Side-chain changes in an antibody Fv modelled against the RQC P-site tRNA stabilizing factor

The target, from Acidithiobacillaceae and possibly one domain of the full protein, has the sequence: MRLDLFLKMSRLIKRRSLAKEICDAGCVHINGRVAKAGAEVKAADVLTIDIRERLIRARILRLPQRVEGPEGVVEMLSEVPE

The starting Fv has the sequences: VH: QVQLQESGPGLVKPSETLSLTCTVSGGSISSSKNIWGWIRQPPGKGLEWIGSILYTGRTYYNPSLKSRVTISVDTSKNQFSLKMNSMTAADTAVYYCARGESLDSDDLFPWGPPPFAYWGQGTLVTVSS VL: QSALTQPPSVSGAPGQRVAISCTGSSADIGESRPVHWYQQLPRTAPKLLIYGSNKRPSGVPDRFSGSQSGTSASLVITGLQPEDEADYFCQSRDLSMRLRVFGTGTKVTVL

A model of the two together, with the target as the first chain:
């Protein structure tokens, strides 16, 4: 599943166009590597969404088949000190 | 309830390092819902964001200042601090610390920056030769 | 280096309406980039006045209101009072540069 679509389908980001904008700005990492909107995601991947001064870190539990979540689709992770 | 107070020297010589501390009372600095920021204002001029820090130590800096700024947090003292190297006359300003709020309106992505809901009184720092 | 553009000053008589614009690029202001407003009374720290473009914190009178359209945001003060004489700053984010950006500031004068 494309990263931008997953962000919308999981309700982490409400609109796919916004998800694409955030990805294209370099704000999203998959397993520690910066990812573009078209990158593929899978279960067990760890997403970091850093929109300066706002940080979400989440593990993908499954790929949703409809717009649903984030509960049951991702596991929210604690922030890690740098 | 929450109060922030800046402390540090009011006078710094050119080329020296500014060191300021913000002491937080009436609330804990260890909060995943808050961001802790430094902002300055040259006399008679506007506000400039210097940088911010999460209680975990993650920092965000204004790119124009990043090369000479370090922000740190000491959760055991309920404090966060600013160091700014190579001070010049252009750095003369009132320096504020502030607490940003993660509000319910943050249900949108991408969000704007967290609003600074609480501010210290400010401390004037003069850089004089 | 970006700043949001505000008029340097606006003025009004007591009881009148004044409006303060805050203008940026589509990267600075938009649906996903809410605007905050701060009031700074003379010789005091800034105070949060409006957040999320149109929301008032507790204790802010309802004569202060905010709105956003396109690449512009507006702060409106109705029923202008002498204590509203202050500097007003907008703030948003430049997502393309990932900066927190303040406006240039507007001095409100009560005649």
């Amino acid at each position: 599943m494309r990263l931008d679509l997953f962000l919308k389908m999981s309700r982490l980001i409400k609109r796919r166009s916004l998800a694409k904008e955030i990805c294209d700005a370099g704000c999203v990492h998959i397993n520690g590597r910066v990812a573009k909107a078209g990158a593929e995601v899978k279960a067990a991947d760890v997403l970091t969404i850093d929109i300066r001064e706002r940080l979400i870190r989440a593990r993908i539990l499954r790929l949703p088949q409809r717009v649903e979540g984030p509960e049951g689709v991702v596991e929210m992770l604690s922030e890690v000190p740098e | 309830q929450v109060q922030l107070q800046e402390s540090g020297p009011g006078l710094v010589k050119p080329s020296e390092t500014l060191s300021l501390t913000c002491t937080v009372s009436g609330g804990s600095i260890s909060s995943s819902k808050n961001i802790w920021g430094w902002i300055r204002q040259p006399p008679g001029k506007g506000l400039e964001w210097i940088g911010s820090i999460l209680y975990t130590g993650r920092t965000y800096y204004n790119p124009s200042l990043k090369s000479r700024v370090t922000i740190s947090v000491d959760t055991s003292k309920n404090q966060f601090s600013l160091k700014m190297n190579s001070m010049t006359a252009a750095d003369t300003a009132v320096y504020y610390c502030a607490r940003g709020e993660s509000l319910d309106s943050d249900d949108l992505f991408p969000w704007g920056p967290p609003p600074f809901a609480y501010w210290g009184q400010g401390t004037l720092v003069t850089v004089s030769s | 280096q970006s700043a949001l553009t505000q008029p340097p000053s606006v003025s009004g008589a007591p009881g009148q309406r004044v409006a303060i614009s805050c203008t940026g690029s589509s990267a600075d202001i938009g649906e996903s980039r809410p605007v905050h407003w701060y009031q700074q009374l003379p010789r005091t720290a800034p105070k949060l006045l409006i957040y999320g473009s149109n929301k008032r914190p507790s204790g802010v009178p309802d004569r202060f209101s905010g709105s956003q359209s396109g690449t512009s945001a507006s702060l409106v003060i109705t029923g202008l009072q002498p204590e509203d004489e202050a500097d007003y700053f907008c703030q948003s984010r430049d997502l393309s540069m990932r900066l927190r950006v303040f406006g240039t500031g507007t001095k409100v004068t009560v005649l």

The site spans a helical face (L18, E21, I22), strand residues (I49 to I51, R54 to I56) and loops, including L12 to R15, the charged pair R52 and E53, and the stretch around E79. Numbering runs sequentially along each chain and follows no antibody scheme. Antibody residues and positions are marked VH or VL; unmarked residues belong to the target. All structures and outcomes here are computed predictions, not experimental measurements.

1. The first mutant combines Y to F at VH position 60 with R to L at VL position 93 and D to Y at VL position 94. The tyrosine hydrogen-bonds to D50 and lies against R52 and E53, the arginine hydrogen-bonds to the backbone of I51 and R52, and the aspartate has no stable partner. Predicted affinity is far lower than for the starting design, and no reliable binding mode emerges. Removing two hydrogen-bonding groups may be responsible.

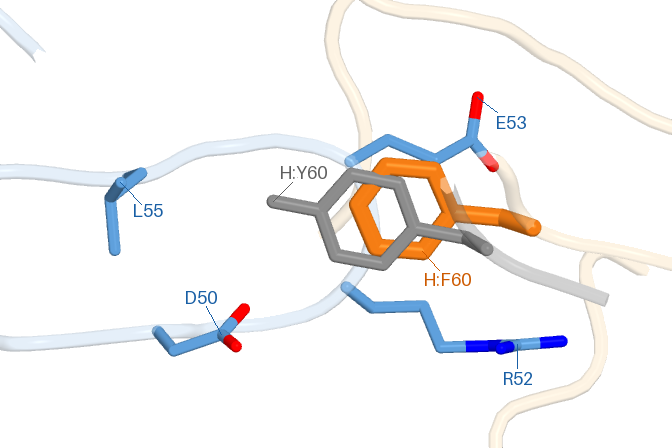
Y to F at VH position 60 beside D50, R52, E53 and L55, with the old side chain gray, the new one orange and target residues blue. Here and below, any dashes link polar atoms that lie close in one sampled model; a bond that most other predictions lack is treated as absent in the text.

2. In VL, S to L at position 32 accompanies R to N at position 100. The serine rests against L18, and the arginine forms a salt bridge with E53. Computed binding goes down sharply, leaving the placement of the Fv uncertain. In this setting, the added bulk or the lost charge may be hard to accommodate.

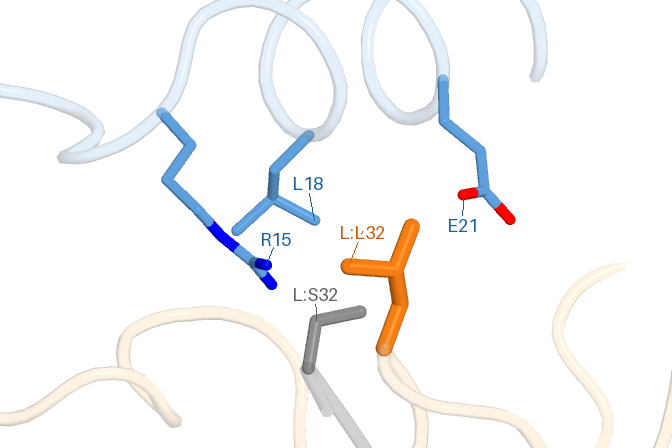
S to L at VL position 32, with R15, L18 and E21.

3. VH CDR-H2 receives S to K at position 52, T to V at position 56 and R to S at position 58. These residues respectively hydrogen-bond to E53, contact P81, and pair with D50 and E82. The mutant underperforms badly in silico and has no dependable docking geometry. Lysine could complement E53 but may not fit a serine's space, while the arginine's salt bridges are forfeited.

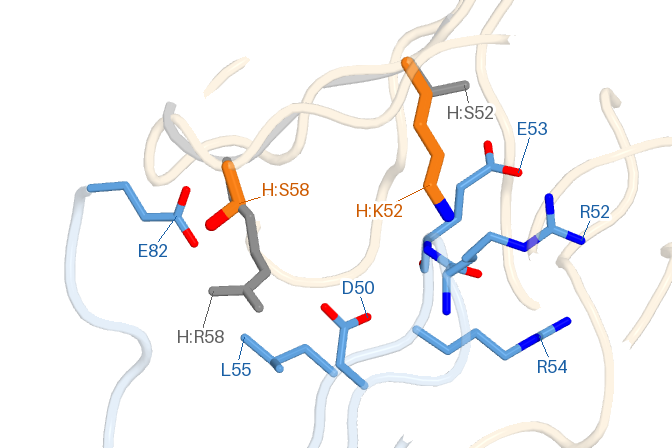
S to K at VH position 52 and R to S at VH position 58, overlaid on the earlier pose near D50, E53 and E82.

4. Three VL arginines change: R to F at position 33, R to K at position 98 and R to A at position 100. The first pairs with E21, the second lies against R52, and the third pairs with E53. The combination is expected to reduce affinity greatly, and its contacts cannot be assigned. Giving up two salt bridges at once is a plausible cause.

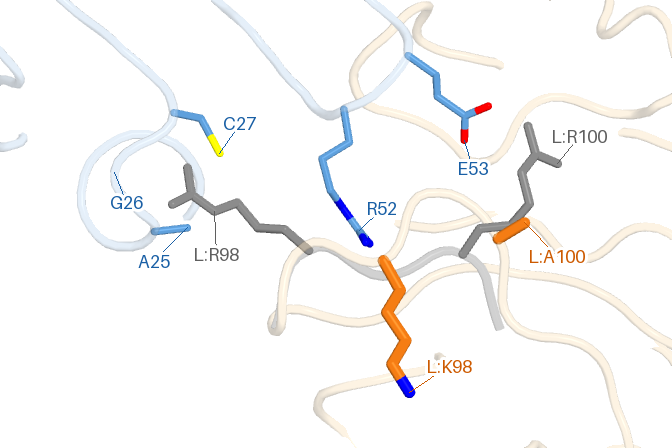
R to K at VL position 98 and R to A at VL position 100, overlaid on the earlier pose near R52 and E53.

5. S to Y at VH position 52 is paired with E to Q at VL position 31. The serine hydrogen-bonds to E53, and the glutamate forms a salt bridge with R15. Predicted affinity is much lower, with no well-defined complex. An aromatic ring may crowd E53, and neutral glutamine offers R15 less attraction than glutamate does.

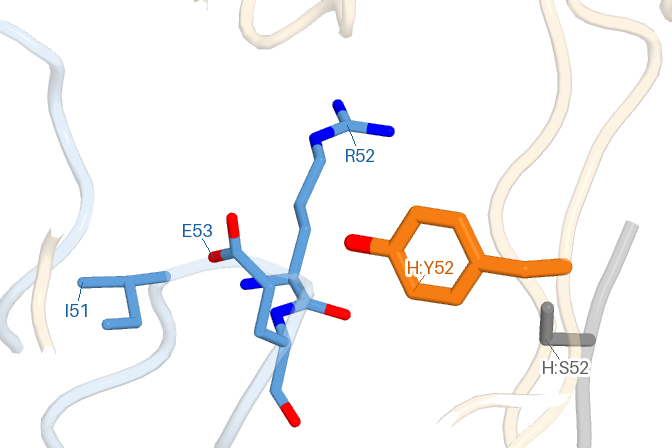
S to Y at VH position 52, with I51, R52 and E53.

6. In VL, L to I at position 99 joins R to F at position 100. The leucine only grazes R52, whereas the arginine pairs with E53. Computed binding falls steeply, and the Fv finds no convincing orientation. Phenylalanine cannot hydrogen-bond to a carboxylate, which probably matters more than the exchange of leucine for its isomer.

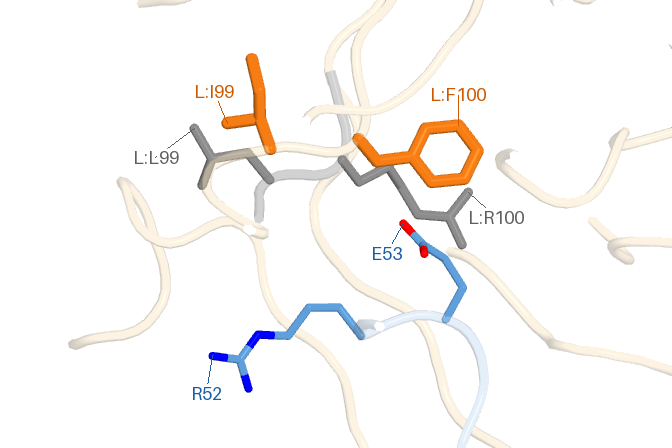
L to I at VL position 99 and R to F at VL position 100, with R52 and E53.

7. This mutant carries G to K at VH position 112 and D to N at VL position 94. The glycine backbone hydrogen-bonds to R54; the aspartate makes no lasting contact. It underperforms in silico, and its binding mode is unresolved. Glycine permits backbone angles that other residues disfavor, so lysine may distort CDR-H3.

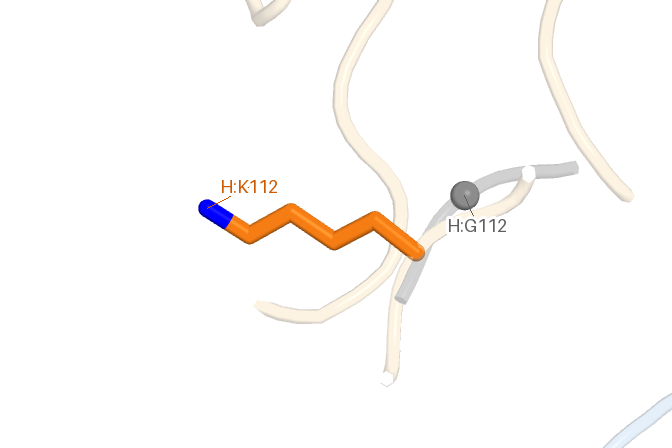
G to K at VH position 112, with no target residue near enough to draw.

8. The VL changes are R to K at position 33, which pairs with E21, and R to Y at position 98, which lies against R52. Predicted affinity is essentially unchanged, so the starting design is retained. Lysine preserves the salt bridge, tyrosine finds no steady partner, and VH T56 gains a backbone hydrogen bond to E82. Either positive side chain appears adequate opposite E21.

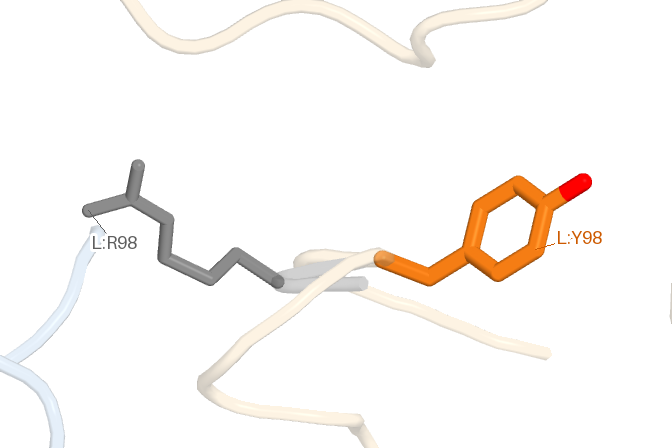
R to Y at VL position 98, with the old binder overlaid on the new pose and no target residue near enough to draw.

9. L to R at VH position 108 comes with L to V at VL position 99. The first leucine has no consistent contact, and the second brushes R52. Computed binding stays about level, and neither change is kept. The arginine just reaches L12 and P70, while valine makes no regular contact, suggesting that both positions are peripheral in this pose.

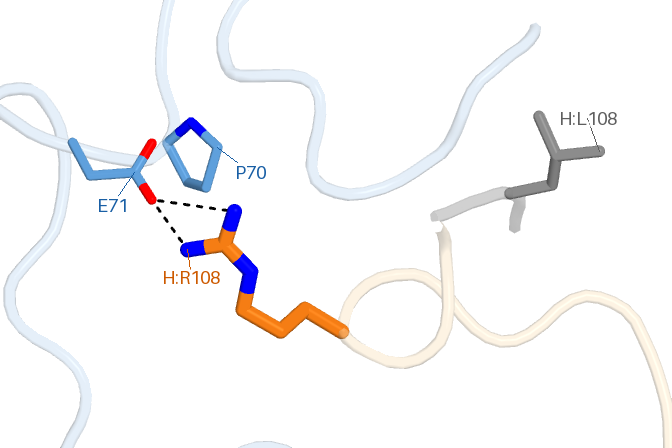
L to R at VH position 108 near P70 and E71, with the old binder overlaid on the new pose.

10. G to K at VH position 112 is now combined with S to T at VL position 32. The glycine bonds to R54 through its backbone, and the serine contacts L18. These changes are expected to reduce affinity severely, and no trustworthy complex results. The lysine shared with mutant 7 casts suspicion on replacing the glycine, although threonine may contribute.

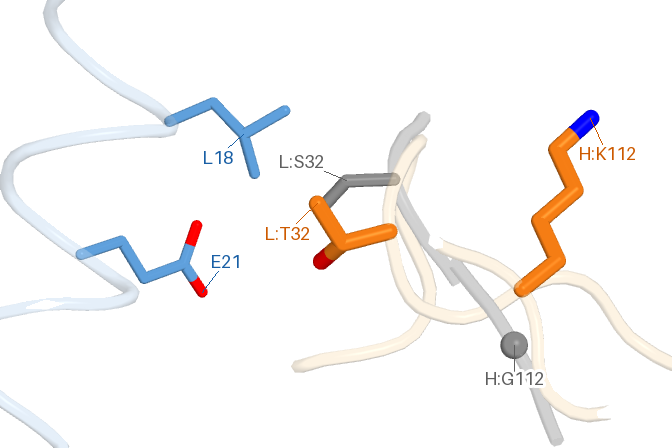
S to T at VL position 32 and G to K at VH position 112, with L18 and E21.

11. In VH, Y to L at position 60 accompanies W to F at position 111. The tyrosine hydrogen-bonds to D50 and contacts R52 and E53; the tryptophan skims I51. Predicted affinity is far lower, and the interface cannot be placed with confidence. As in mutant 1, the hydroxyl serving D50 is missing, though the smaller CDR-H3 ring could also matter.

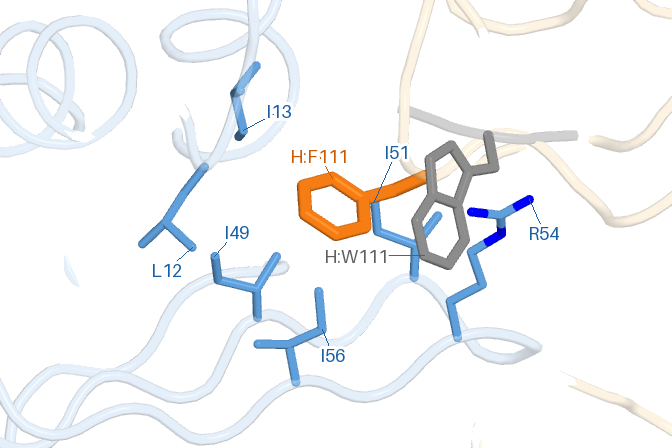
W to F at VH position 111, with I49, I51, R54 and I56.

12. Two VH prolines in CDR-H3 change, P to L at position 113 and P to T at position 115. Both lightly touch R54, and the first also E53. The mutant outperforms the starting design in silico and becomes the best design so far. The pose shifts: VH L113 settles against R52, while VH T115 has no stable contact. VH D107 gains contacts with K14 and L18, and VH G112 loses its bond to R54. Removing the proline rings probably lets the loop adopt a better-fitting shape.

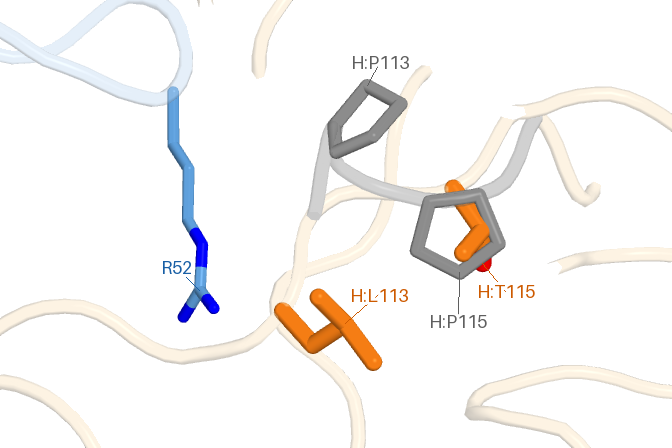
P to L at VH position 113 and P to T at VH position 115 near R52, with the old binder overlaid on the new pose.

13. On this background come L to N at VH position 54, F to L at VH position 109 and R to K at VL position 93. The leucine grazes E53, R54 and E79. The phenylalanine now contacts L12, P70 and M76, and the arginine lies against R52 and pairs with E53. Computed binding goes up, and all three changes are carried forward. VH N54 hydrogen-bonds to the E53 backbone, VH L109 nestles against I13, I51 and R52, and VL K93 keeps the salt bridge. VH Y55 also engages R54. Added hydrogen bonding and redirected hydrophobic packing may both help, but their shares cannot be separated.

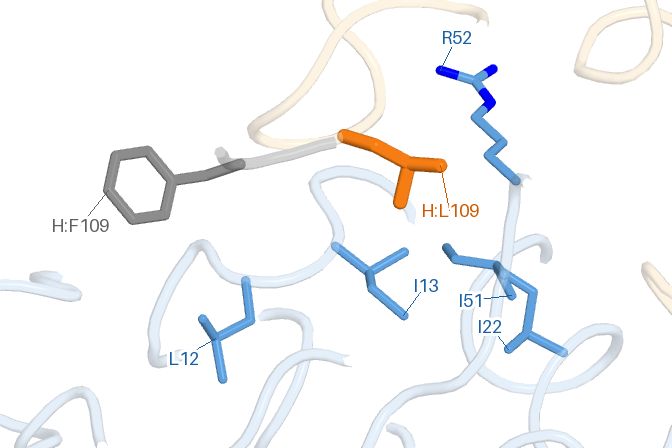
F to L at VH position 109 near L12, I13, I51 and R52, with the old binder overlaid on the new pose.

14. In VH, Y to G at position 60 joins L to I at position 108. The tyrosine engages D50 and E53, while the leucine now bonds to the K14 backbone and contacts R15 and L18. Predicted affinity is much lower than for the best design so far. In a shifted pose, glycine scarcely reaches R52 and E53, and VH Y55 loses R54. Isoleucine contacts I13, L18 and I22, but this apparently cannot offset the missing tyrosine.

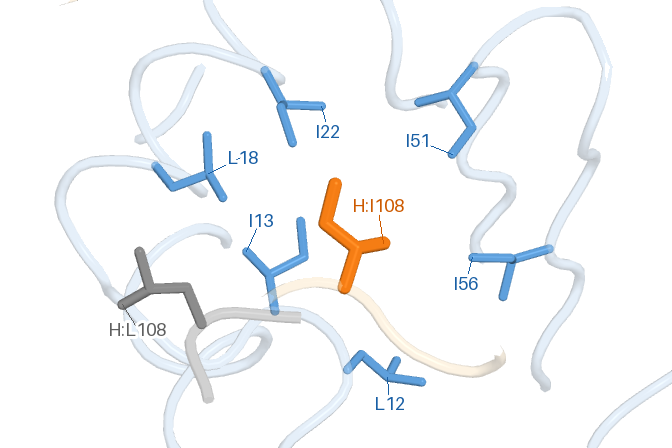
L to I at VH position 108 near I13, L18 and I22, with the old binder overlaid on the new pose.

15. The original VH prolines return, through L to P at position 113 and T to P at position 115. The leucine rests on R52, and the threonine has no regular partner. Computed binding drops sharply. The pose moves, VH P113 only brushes R52 and E53, and VH Y55 again loses R54. This supports the reading of mutant 12 without showing which proline matters more.

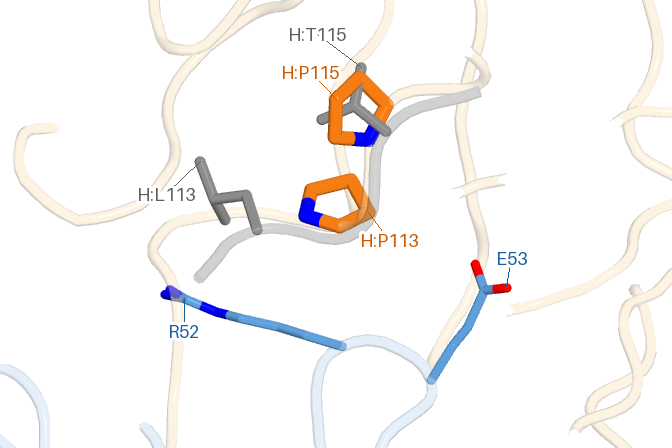
L to P at VH position 113 and T to P at VH position 115 near R52 and E53, with the old binder overlaid on the new pose.

16. The VL changes of mutant 2, S to L at position 32 and R to N at position 100, are applied to the best design so far. The serine contacts L18, and the arginine pairs with E53. Here they are expected to enhance affinity, and both are kept. Leucine covers L18, E21 and I22 and makes a backbone hydrogen bond to R52, while asparagine hydrogen-bonds to E53. VH G112 gains a backbone bond to R52 as VH W111 loses one. The intervening changes have probably positioned the Fv so that leucine fits the helix and a neutral donor suffices for E53.

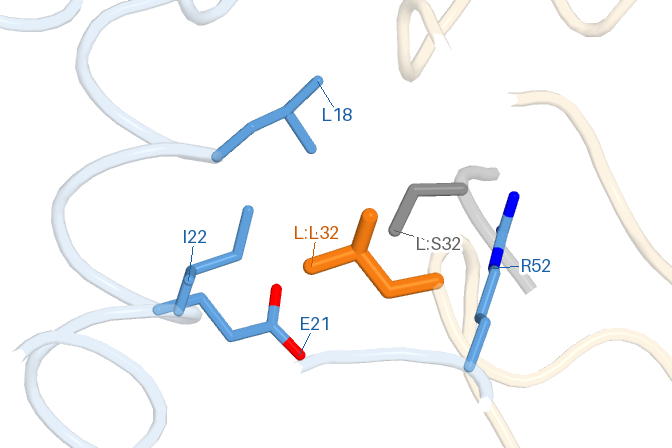
S to L at VL position 32, with L18, E21, I22 and R52.

17. G to R at VH position 112 is paired with E to D at VL position 31. The glycine backbone bonds to R52, and the glutamate pairs with R15. The mutant heavily underperforms the best design so far in silico. Aspartate preserves the salt bridge, but arginine makes only slight contact with R52, and VH K33 loses its salt bridge to E79. Replacing the glycine is the likelier cause, consistent with mutants 7 and 10.

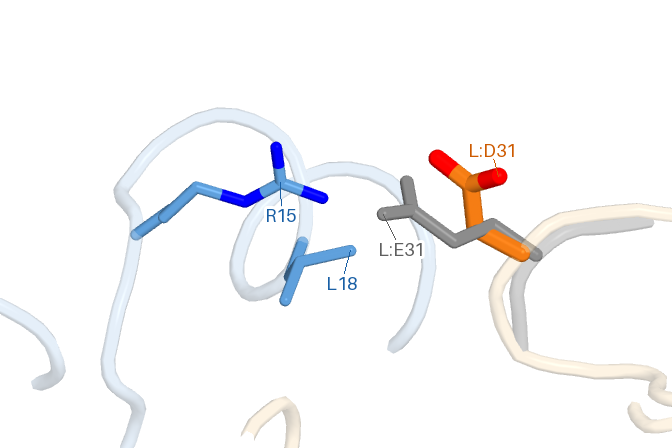
E to D at VL position 31, with R15 and L18.

18. Y to G at VH position 60 accompanies N to Q at VL position 100. The tyrosine hydrogen-bonds to D50 and lies against E53, to which the asparagine hydrogen-bonds. Predicted affinity is far lower. The pose shifts, glycine hardly reaches the target, glutamine finds no lasting partner, and VH K33 and VH Y55 lose their bonds to E79. Leaving both D50 and E53 with fewer partners probably unsettles the wider interface.

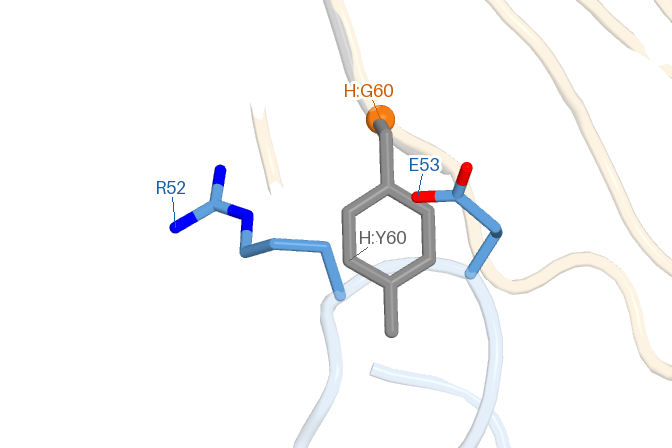
Y to G at VH position 60 near R52 and E53, with the old binder overlaid on the new pose.

The best design overall is mutant 16, which accumulates the changes of mutants 12, 13 and 16. Its predicted affinity is far higher than that of the starting Fv, and its interface is modelled with confidence.

Its sequences are: VH: QVQLQESGPGLVKPSETLSLTCTVSGGSISSSKNIWGWIRQPPGKGLEWIGSINYTGRTYYNPSLKSRVTISVDTSKNQFSLKMNSMTAADTAVYYCARGESLDSDDLLPWGLPTFAYWGQGTLVTVSS VL: QSALTQPPSVSGAPGQRVAISCTGSSADIGELRPVHWYQQLPRTAPKLLIYGSNKRPSGVPDRFSGSQSGTSASLVITGLQPEDEADYFCQSKDLSMRLNVFGTGTKVTVL

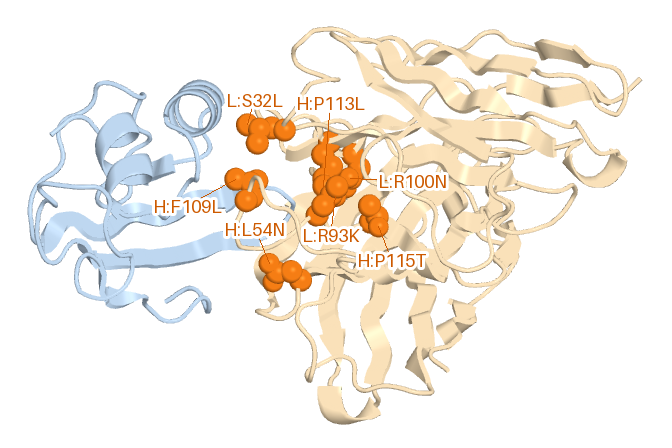
The final complex, with the target pale blue, the binder pale orange and side chains that differ from the start as orange spheres.

The predictions favor a binder that surrounds D50, R52 and E53 with complementary side chains. D50 takes a hydrogen bond from VH Y60 and salt bridges from VH R58 and VL R98. E53 takes small polar partners at VH S52, VH N54 and VL N100, plus the positive charge of VL K93. R52 pairs with VH D106 and is enclosed by CDR-H3, including VH L109, VH L113 and the backbone of VH G112.

Around this center, the modelled interface favors leucine at VL position 32 against L18 and I22, and tryptophan at VH position 111 against I49, I51 and I56. Opposite charges line the rim: VL E31 with R15, VL R33 with E21, VH D107 with K14 and VH K33 with E79.

The predictions argue against replacing VH Y60 or VH G112, enlarging VH S52, or restoring both prolines at VH positions 113 and 115. Because changes always come in groups, these preferences remain inferences. They also depend on context: the leucine and asparagine of mutant 16 are favored only after the surrounding loops have changed.